# Substitutions in a nanobody against a Motiliproteus acyl-CoA thioesterase

The surface this nanobody covered on the Motiliproteus acyl-CoA thioesterase was a helical stretch flanked by strands and loops, with both charged and hydrophobic side chains. All structures and binding outcomes here were computed, and none was measured.

Target sequence: MTFSIDHPIRWGDMDALGHLNNTLYFRLFEEARVQWLAEIGSDFTNSDQGPVIVHAACDFLYPVVYPATTRVSITVEEIGRSSFVLAHHLSTAQQPERTFAEGPCKVVWIDYRQNRSVPLPDSIRQKLERYRREQ

Starting nanobody: EVQLVESGGGLVQAGGSLRLFCAASGFISDDSHMAWLRQAPGKRREWVALIGSFGFPQYADSVKDRFTISRDNAKNTVSLQMNSLKPEDTAIYFCARFSILRGPLWGQGTQVTVSS

A model of the two together, with the target as the first chain:
């Protein structure tokens, strides 16, 4: 499966060149991740453990200009014992076939009290498999 | 220790309106995402509405144009205005906080019952 969300961009999100501020691409990826986590973790109630981002990158391929509605999609590329890698892809509703930005994000599951990695809960692992990129 | 407390649930006739409130007992950072989820009898909990750091709301297709999520960071509250209610909206509604740096927080839930 692929998770996708749309987000209308505001004029105030533009930089001096009239392009979406580069730092906001990471925030758009974050918005999609948190909504995706809300869907896959809706039954997960243990507040003492959860995700932490250990690596994130973004390739800025084509500028987004106002007005636009961004479309961020998420798939799972890799699933480890305590970690997984997400692939983010940004297009717009107006140009859904054009890639404006993309990048990976590595997530580690940790025990927040002990600040150390723990195995992915089985329920989370099963849901991550649903979003694995098909080949 | 932050706690989330929901209120405003109850019984309402189809076509009616309710407003749910969620109050946080402690600091919730501006970059946290607040959400409403619901669980109908015999069904999995599902997300209903989410409002994040950009302040743009997101809605499940089943409630779009009928429900409005609002966030007041100064008062540490999130609300859900529910209009044109249908019997299928009957569920326990949960407020939640999601963050990439902390585990999720869940409220205890408030019952919404929509009679036909």
């Amino acid at each position: 499966m692929t998770f996708s969300i749309d987000h209308p961009i505001r004029w105030g999100d533009m930089d001096a060149l009239g392009h979406l501020n580069n730092t906001l691409y990471f925030r758009l990826f974050e918005e999609a991740r948190v909504q995706w986590l809300a869907e896959i973790g809706s039954d997960f109630t243990n507040s003492d453990q959860g995700p932490v981002i250990v690596h994130a990158a973004c390739d800025f391929l084509y500028p987004v200009v106002y007005p636009a509605t961004t479309r961020v999609s998420i798939t799972v590329e890799e699933i480890g014992r305590s970690s997984f890698v997400l692939a983010h892809h940004l297009s717009t509703a107006q140009q859904p076939e054009r890639t404006f930005a993309e990048g990976p994000c590595k997530v580690v599951w940790i025990d927040y009290r002990q600040n150390r990695s723990v195995p992915l809960p089985d329920s989370i692992r099963q849901k991550l498999e649903r979003y694995r990129r098909e080949q | 220790e932050v706690q989330l407390v929901e209120s405003g649930g109850g019984l309402v006739q189809a076509g009616g309106s309710l407003r749910l409130f969620c109050a946080a007992s402690g600091f919730i950072s501006d970059d946290s995402h607040m959400a409403w989820l619901r669980q109908a009898p015999g069904k999995r909990r599902e997300w209903v509405a989410l409002i994040g750091s950009f302040g743009f709301p997101q809605y499940a297709d089943s409630v779009k144009d009928r429900f409005t999520i609002s966030r007041d960071n100064a008062k540490n509250t999130v609300s859900l205005q529910m209009n044109s209610l249908k019997p299928e909206d009957t569920a326990i509604y949960f407020c939640a906080r999601f963050s990439i740096l902390r585990g999720p927080l869940w409220g205890q839930g408030t019952q919404v019952t929509v009679s036909s």

Residues are numbered sequentially along each chain, without an antibody numbering scheme. Each variant was built on the best design so far and compared with it.

## F54W

With F54W in place, the target was predicted to be engaged about as well as by the starting design. Neither Phe nor the larger Trp at this CDR2 position gave a reliably placed nanobody, so there were no contacts to compare. Phe54 stayed.

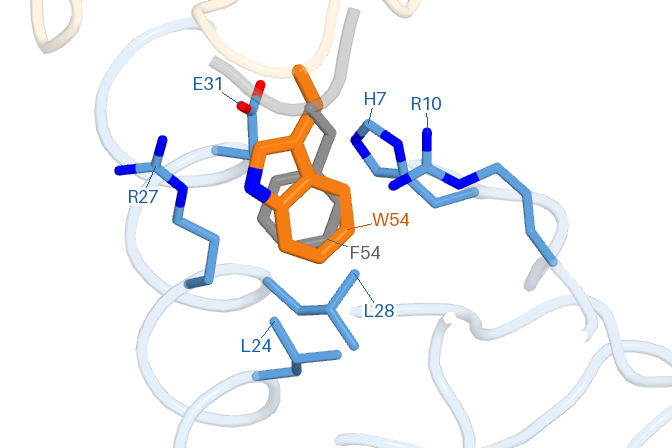
F54W near target His7, Arg27, Leu28 and Glu31, with the old side chain gray, the new one orange and target residues blue. Each close-up shows one of several predicted models, with close polar atoms joined by dashes; the text goes by what most predictions agree on, which may be fewer bonds.

## G52T

G52T brought a predicted improvement in binding. The nanobody now settled into a definite position, with CDR2 Thr52 lying against target Glu31 and hydrogen bonding to it. Threonine adds a hydroxyl and restricts a backbone that glycine leaves flexible, either of which may have anchored the loop. It was carried forward.

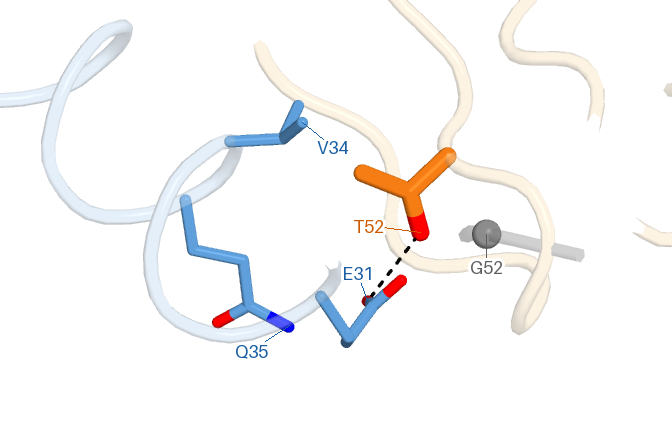
G52T beside target Glu31, Val34 and Gln35.

## F54L and Q58R

This variant's predicted affinity decreased. In CDR2, Phe54 had rested against target His7, Arg27, Leu28 and Glu31, and the smaller Leu lost Leu28. Binder Gln58 had only grazed target Gln35 and Ala38, whereas Arg formed a salt bridge with Glu39. Lost packing may have outweighed the new charge pair, but the two effects could not be separated. The pair was not adopted.

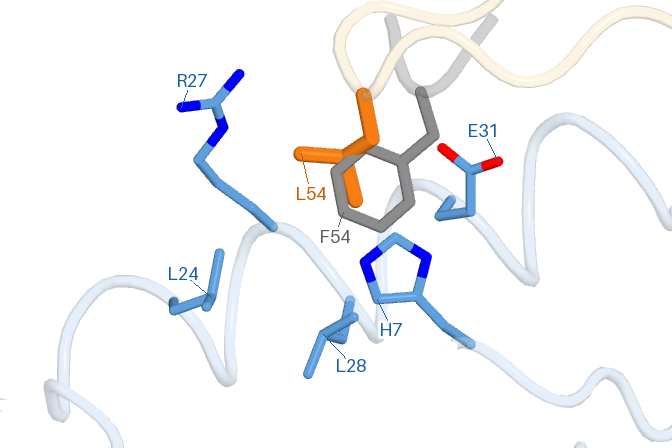
F54L among target His7, Leu24, Arg27, Leu28 and Glu31.

## F54L, Q58R and I100L

The same pair plus I100L was a computed improvement on the best design so far. In CDR3, Ile100 had contacted target Val34, Pro51, Val52 and Ile53. Leu100 instead met Glu30, Val34, Leu37 and Ile53, and made a backbone-to-backbone hydrogen bond with Ile53. Binder Leu54 touched target Leu28 but not His7, and Arg58 again paired with target Glu39.

Only I100L distinguished this variant from the previous one, so it made the difference in this background. Leucine branches farther from the backbone than isoleucine, which may have let it reach the helix while its main chain met the strand. All three substitutions were kept.

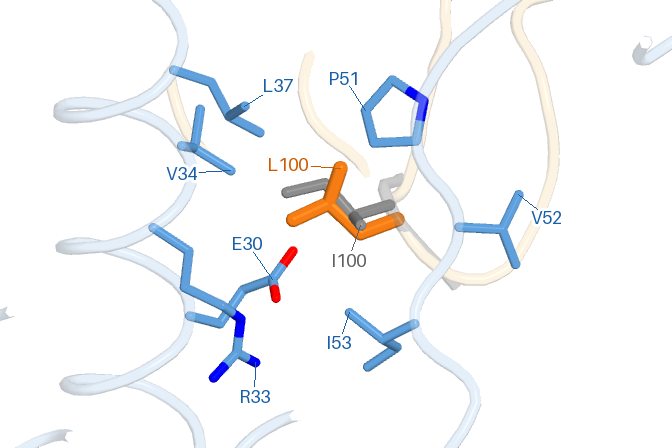
I100L near target Glu30, Val34, Leu37 and Ile53.

## D31T and F56G

Following D31T and F56G, the modelled complex showed improved binding. In CDR1, Asp31 had made no lasting contact, and Thr31 just brushed target Arg27. In CDR2, Phe56 had leaned on target His7 and Glu31, while Gly56 only skimmed Glu31 and Gln35. Binder Ser53 gained a hydrogen bond to target Arg27, and binder Ala35 met target Thr45. Removing a ring, or a negative charge near an acidic helix, may have let the loops seat better. Both were carried forward.

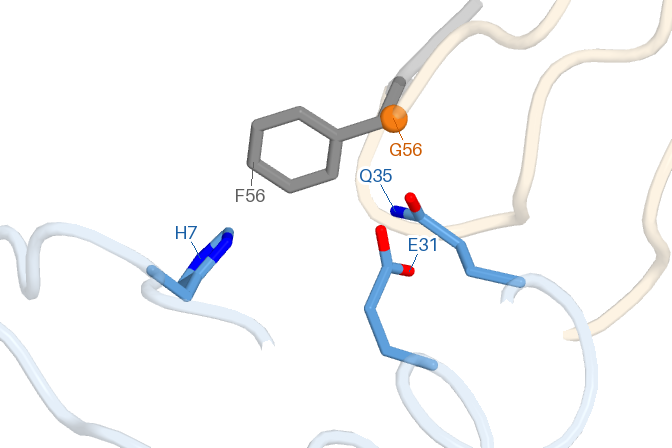
F56G beside target His7, Glu31 and Gln35.

## H33K, T52Q and L100I

This variant was predicted to bind far more loosely, and it could no longer be placed reliably. Binder His33 (CDR1) and Thr52 had hydrogen bonded to target Glu30 and Glu31 respectively, and Leu100 had linked to the target Ile53 backbone. Longer, floppier Lys and Gln might fit these close contacts poorly, but no single substitution could be blamed. All were discarded.

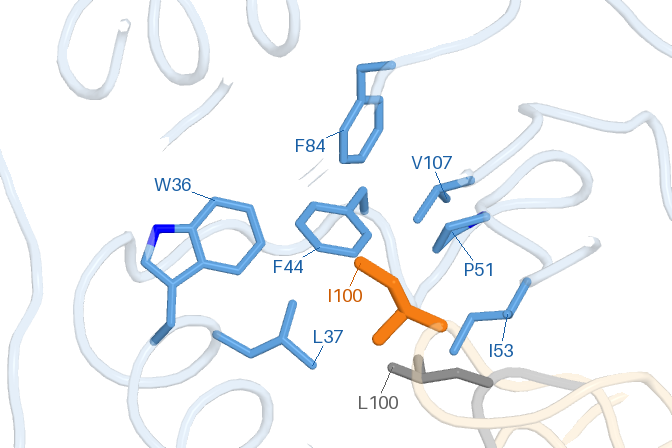
L100I with target Leu37, Phe44, Pro51 and Ile53.

## S53N, L101W and G103A

With these three in place, the target was predicted to be engaged less well. Binder Ser53's hydrogen bond to target Arg27 gave way to a glancing contact from Asn. In CDR3, Leu101 and Gly103 had hardly reached the target, whereas Trp101 lay against target Ile53 and Ala56, and Ala103 against Tyr112. The added packing apparently did not offset the losses, which included binder Asp30's backbone hydrogen bond to target Arg27. None was kept.

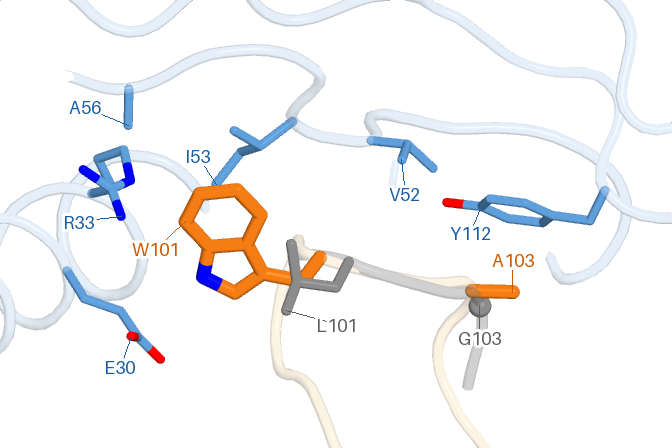
L101W and G103A near target Ile53, Ala56 and Tyr112.

## L50S

L50S led to a large predicted loss of binding. CDR2 Leu50 had only lightly touched target Val34 and Ala38, and Ser made no lasting contact. The hydrogen bond from binder His33 to target Glu30 also disappeared. Leucine probably supported neighbouring interface residues in a way a small polar side chain could not, and it stayed.

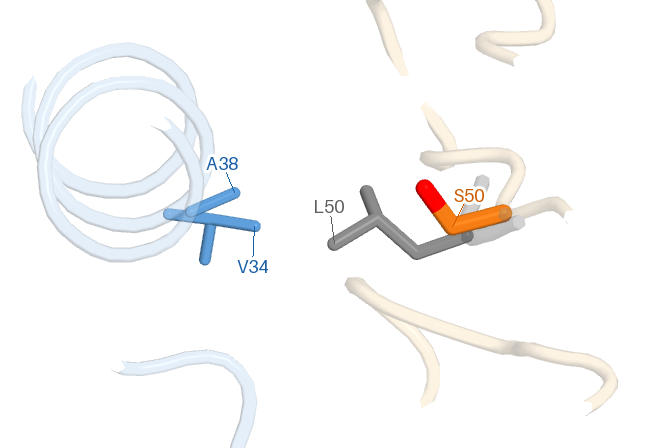
L50S opposite target Val34 and Ala38.

## L50I and L54Y

Predicted affinity fell steeply for this variant. Binder Ile50 met target Phe44 instead of Val34 and Ala38, and Tyr54 added target Leu24 to Leu54's partners. However, the nanobody shifted, and binder Asp30, Ala35 and Leu37 lost their contacts with target Arg27, Thr45 and Asn46 respectively. Either the altered branching or the larger ring could have displaced it. Both were dropped.

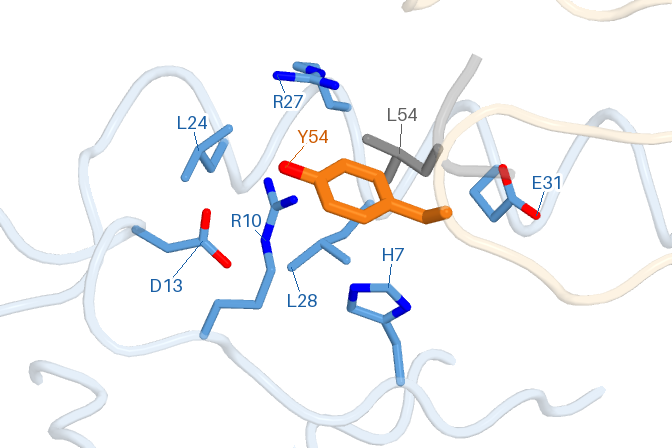
L54Y among target His7, Leu24, Arg27, Leu28 and Glu31.

## M34G

M34G came out as a computed improvement. Neither Met nor Gly at this CDR1 position held any contact with the target. Elsewhere, binder Leu50 settled onto target Val34 and framework Trp106 onto target Ser47, while binder Asp30 lost its bond to target Arg27. This position usually points into a nanobody's core, so the effect was probably indirect, and a glycine there could cost folding stability. It was carried forward.

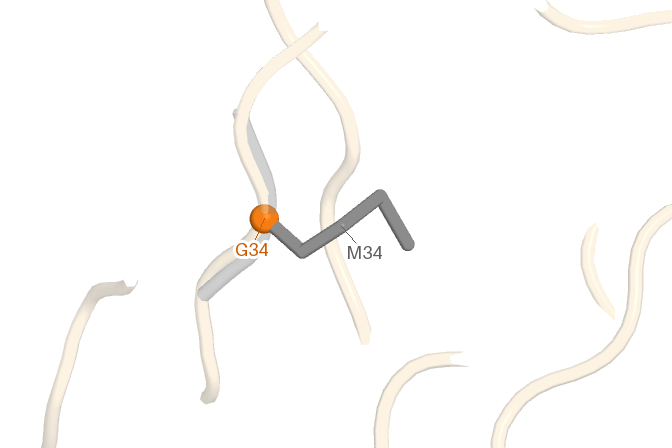
M34G, with no target residue close enough to be drawn.

## R58Y and L100A

Following R58Y and L100A, modelled binding was severely impaired. Binder Arg58 had hydrogen bonded to target Gln35 and formed the Glu39 salt bridge, while Tyr touched Ala38 and offered Glu39 only a neutral hydrogen bond. Binder Ala100 kept the backbone link to target Ile53 and gained one to Glu30, but lost leucine's contacts with Arg33, Val34, Leu37 and Phe44. Either loss could have mattered, and neither substitution was kept.

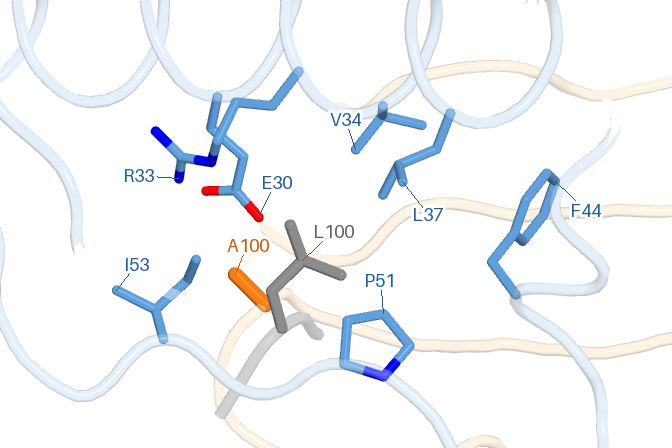
L100A facing target Arg33, Val34, Leu37, Phe44 and Ile53.

## R58Y

R58Y alone was also predicted to bind far more loosely. Binder Tyr58 again traded the target Gln35 contacts and Glu39 salt bridge for an Ala38 contact and a hydrogen bond to Glu39. A rigid, neutral ring seemed a poor replacement for a flexible cation here. Since this sufficed for a large drop, the cost of L100A remained unknown. Arg58 stayed.

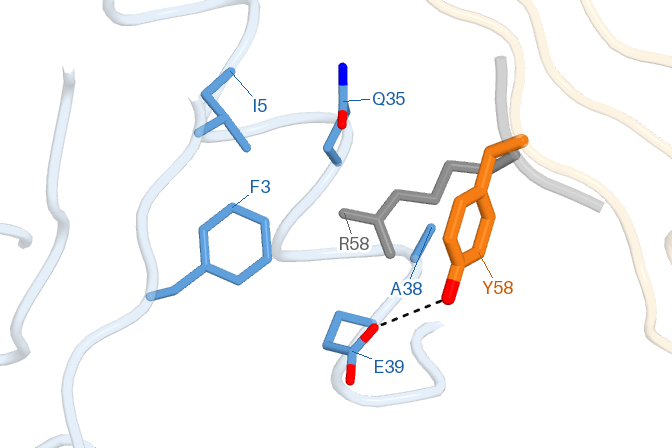
R58Y beside target Gln35, Ala38 and Glu39.

## T31L, L101G and G103R

This combination was predicted to engage the target less well. All three binder positions had made only faint contacts. Now Leu31 rested on target Arg27, Gly101 bonded to the Pro51 backbone, and Arg103 bonded to the Ser47 backbone and lay against Tyr112. But Arg103 also sat near the like-charged target Arg113, and framework Leu37 and Arg45 lost interactions with target Asn46. Repulsion and those losses may have outweighed the gains. The set was dropped.

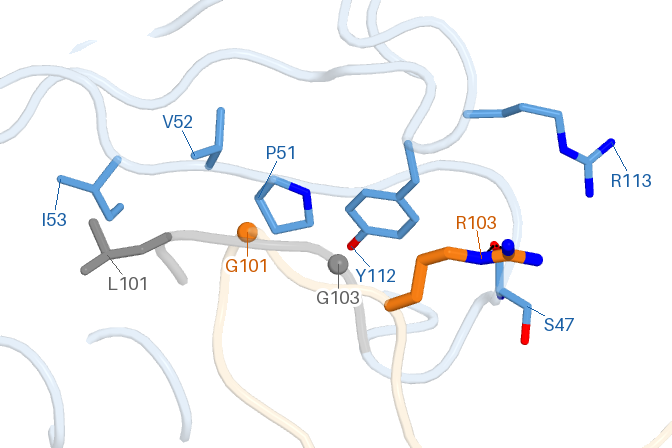
L101G and G103R near target Ser47, Pro51, Tyr112 and Arg113.

## T52N and L101D

T52N with L101D produced a large predicted loss of binding and left the nanobody's placement uncertain. Binder Thr52 had bonded to target Glu31 and nestled against Val34, and Leu101 had grazed target Val52 and Ile53. Asn lacks threonine's methyl group, and Asp would bring a charge to a hydrophobic strand. Either might explain the result, and both were discarded.

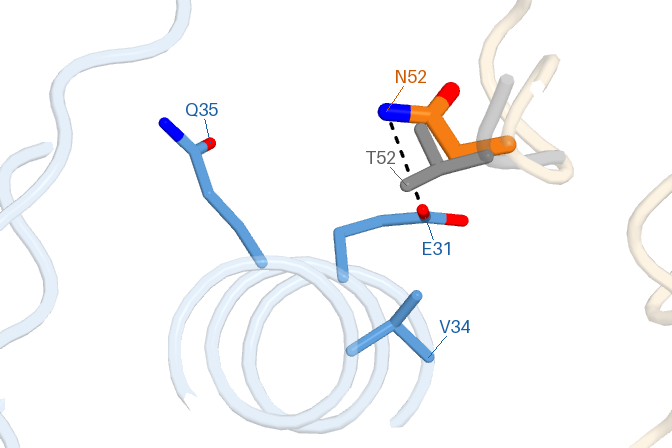
T52N beside target Glu31, Val34 and Gln35.

## F98Y and P104F

Computed affinity decreased sharply with these CDR3 substitutions. Phe98 had contacted target Val34, Phe44 and Thr45, and Pro104 had contacted Thr45 and Tyr112. Each replacement touched only Phe44, and framework contacts with target Asn46 were lost. An added hydroxyl in a hydrophobic spot, or the loss of proline's rigidity, may have unsettled the loop. Neither was kept.

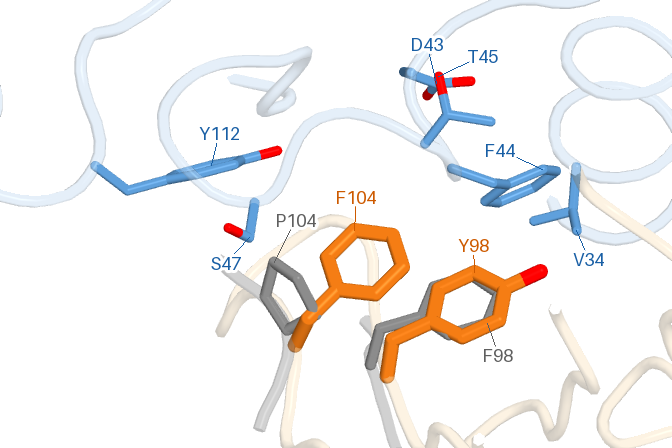
F98Y and P104F near target Val34, Phe44, Thr45 and Tyr112.

## R58L

R58L was a predicted setback, though a milder one than R58Y. Binder Leu58 still touched target Gln35 but could neither hydrogen bond to it nor pair with Glu39, and framework contacts with target Asn46 were lost too. Both neutral replacements thus pointed to the value of the salt bridge, although the contacts did not clearly explain why Tyr fared worse. Arg58 was retained.

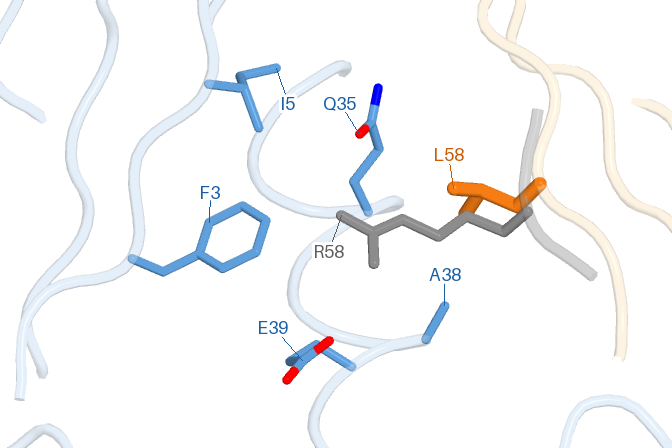
R58L beside target Gln35, Ala38 and Glu39.

## The resulting design

The best design overall carried D31T, M34G, G52T, F54L, F56G, Q58R and I100L. It was predicted to bind far better than the starting nanobody, with a confidently modelled interface.

Final sequence: EVQLVESGGGLVQAGGSLRLFCAASGFISDTSHGAWLRQAPGKRREWVALITSLGGPRYADSVKDRFTISRDNAKNTVSLQMNSLKPEDTAIYFCARFSLLRGPLWGQGTQVTVSS

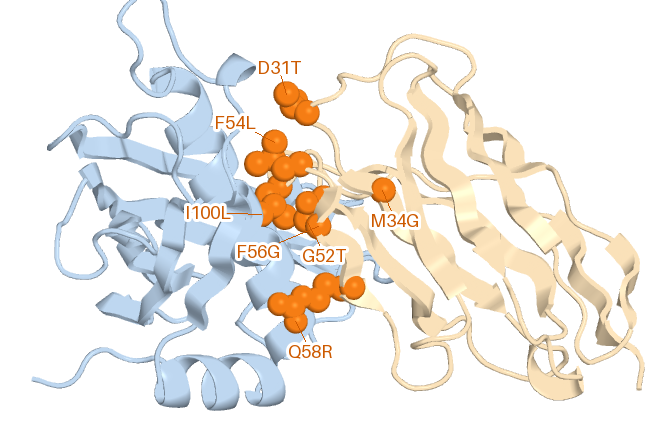
The final complex, with the target pale blue, the binder pale orange and side chains that differ from the start as orange spheres.

## What this target wants

Along the target helix, the predictions favored compact hydrogen-bonding side chains, with binder His33 facing Glu30, Thr52 facing Glu31 and Ser53 facing Arg27. They also favored a long cation, binder Arg58, opposite Gln35 and Glu39.

The hydrophobic centre around target Val34, Leu37, Phe44 and Ile53 suited binder Leu50, Phe98 and Leu100, the last also bonding to the Ile53 backbone. At the edges, binder Leu54 covered target His7 and Leu28, while binder Ala35, Leu37, Arg45, Pro104 and Trp106 held the target loop from Thr45 to Ser47. Single substitutions gave the clearest support for Thr52, Leu100, Arg58, Leu50 and the indirectly acting Gly34.

The predictions argued against Ser at binder position 50 and against neutral Tyr or Leu at 58. Less certainly, they disfavored a positive charge near target Arg113, and extra bulk that gained local contacts while loosening the hold on target Thr45 and Asn46.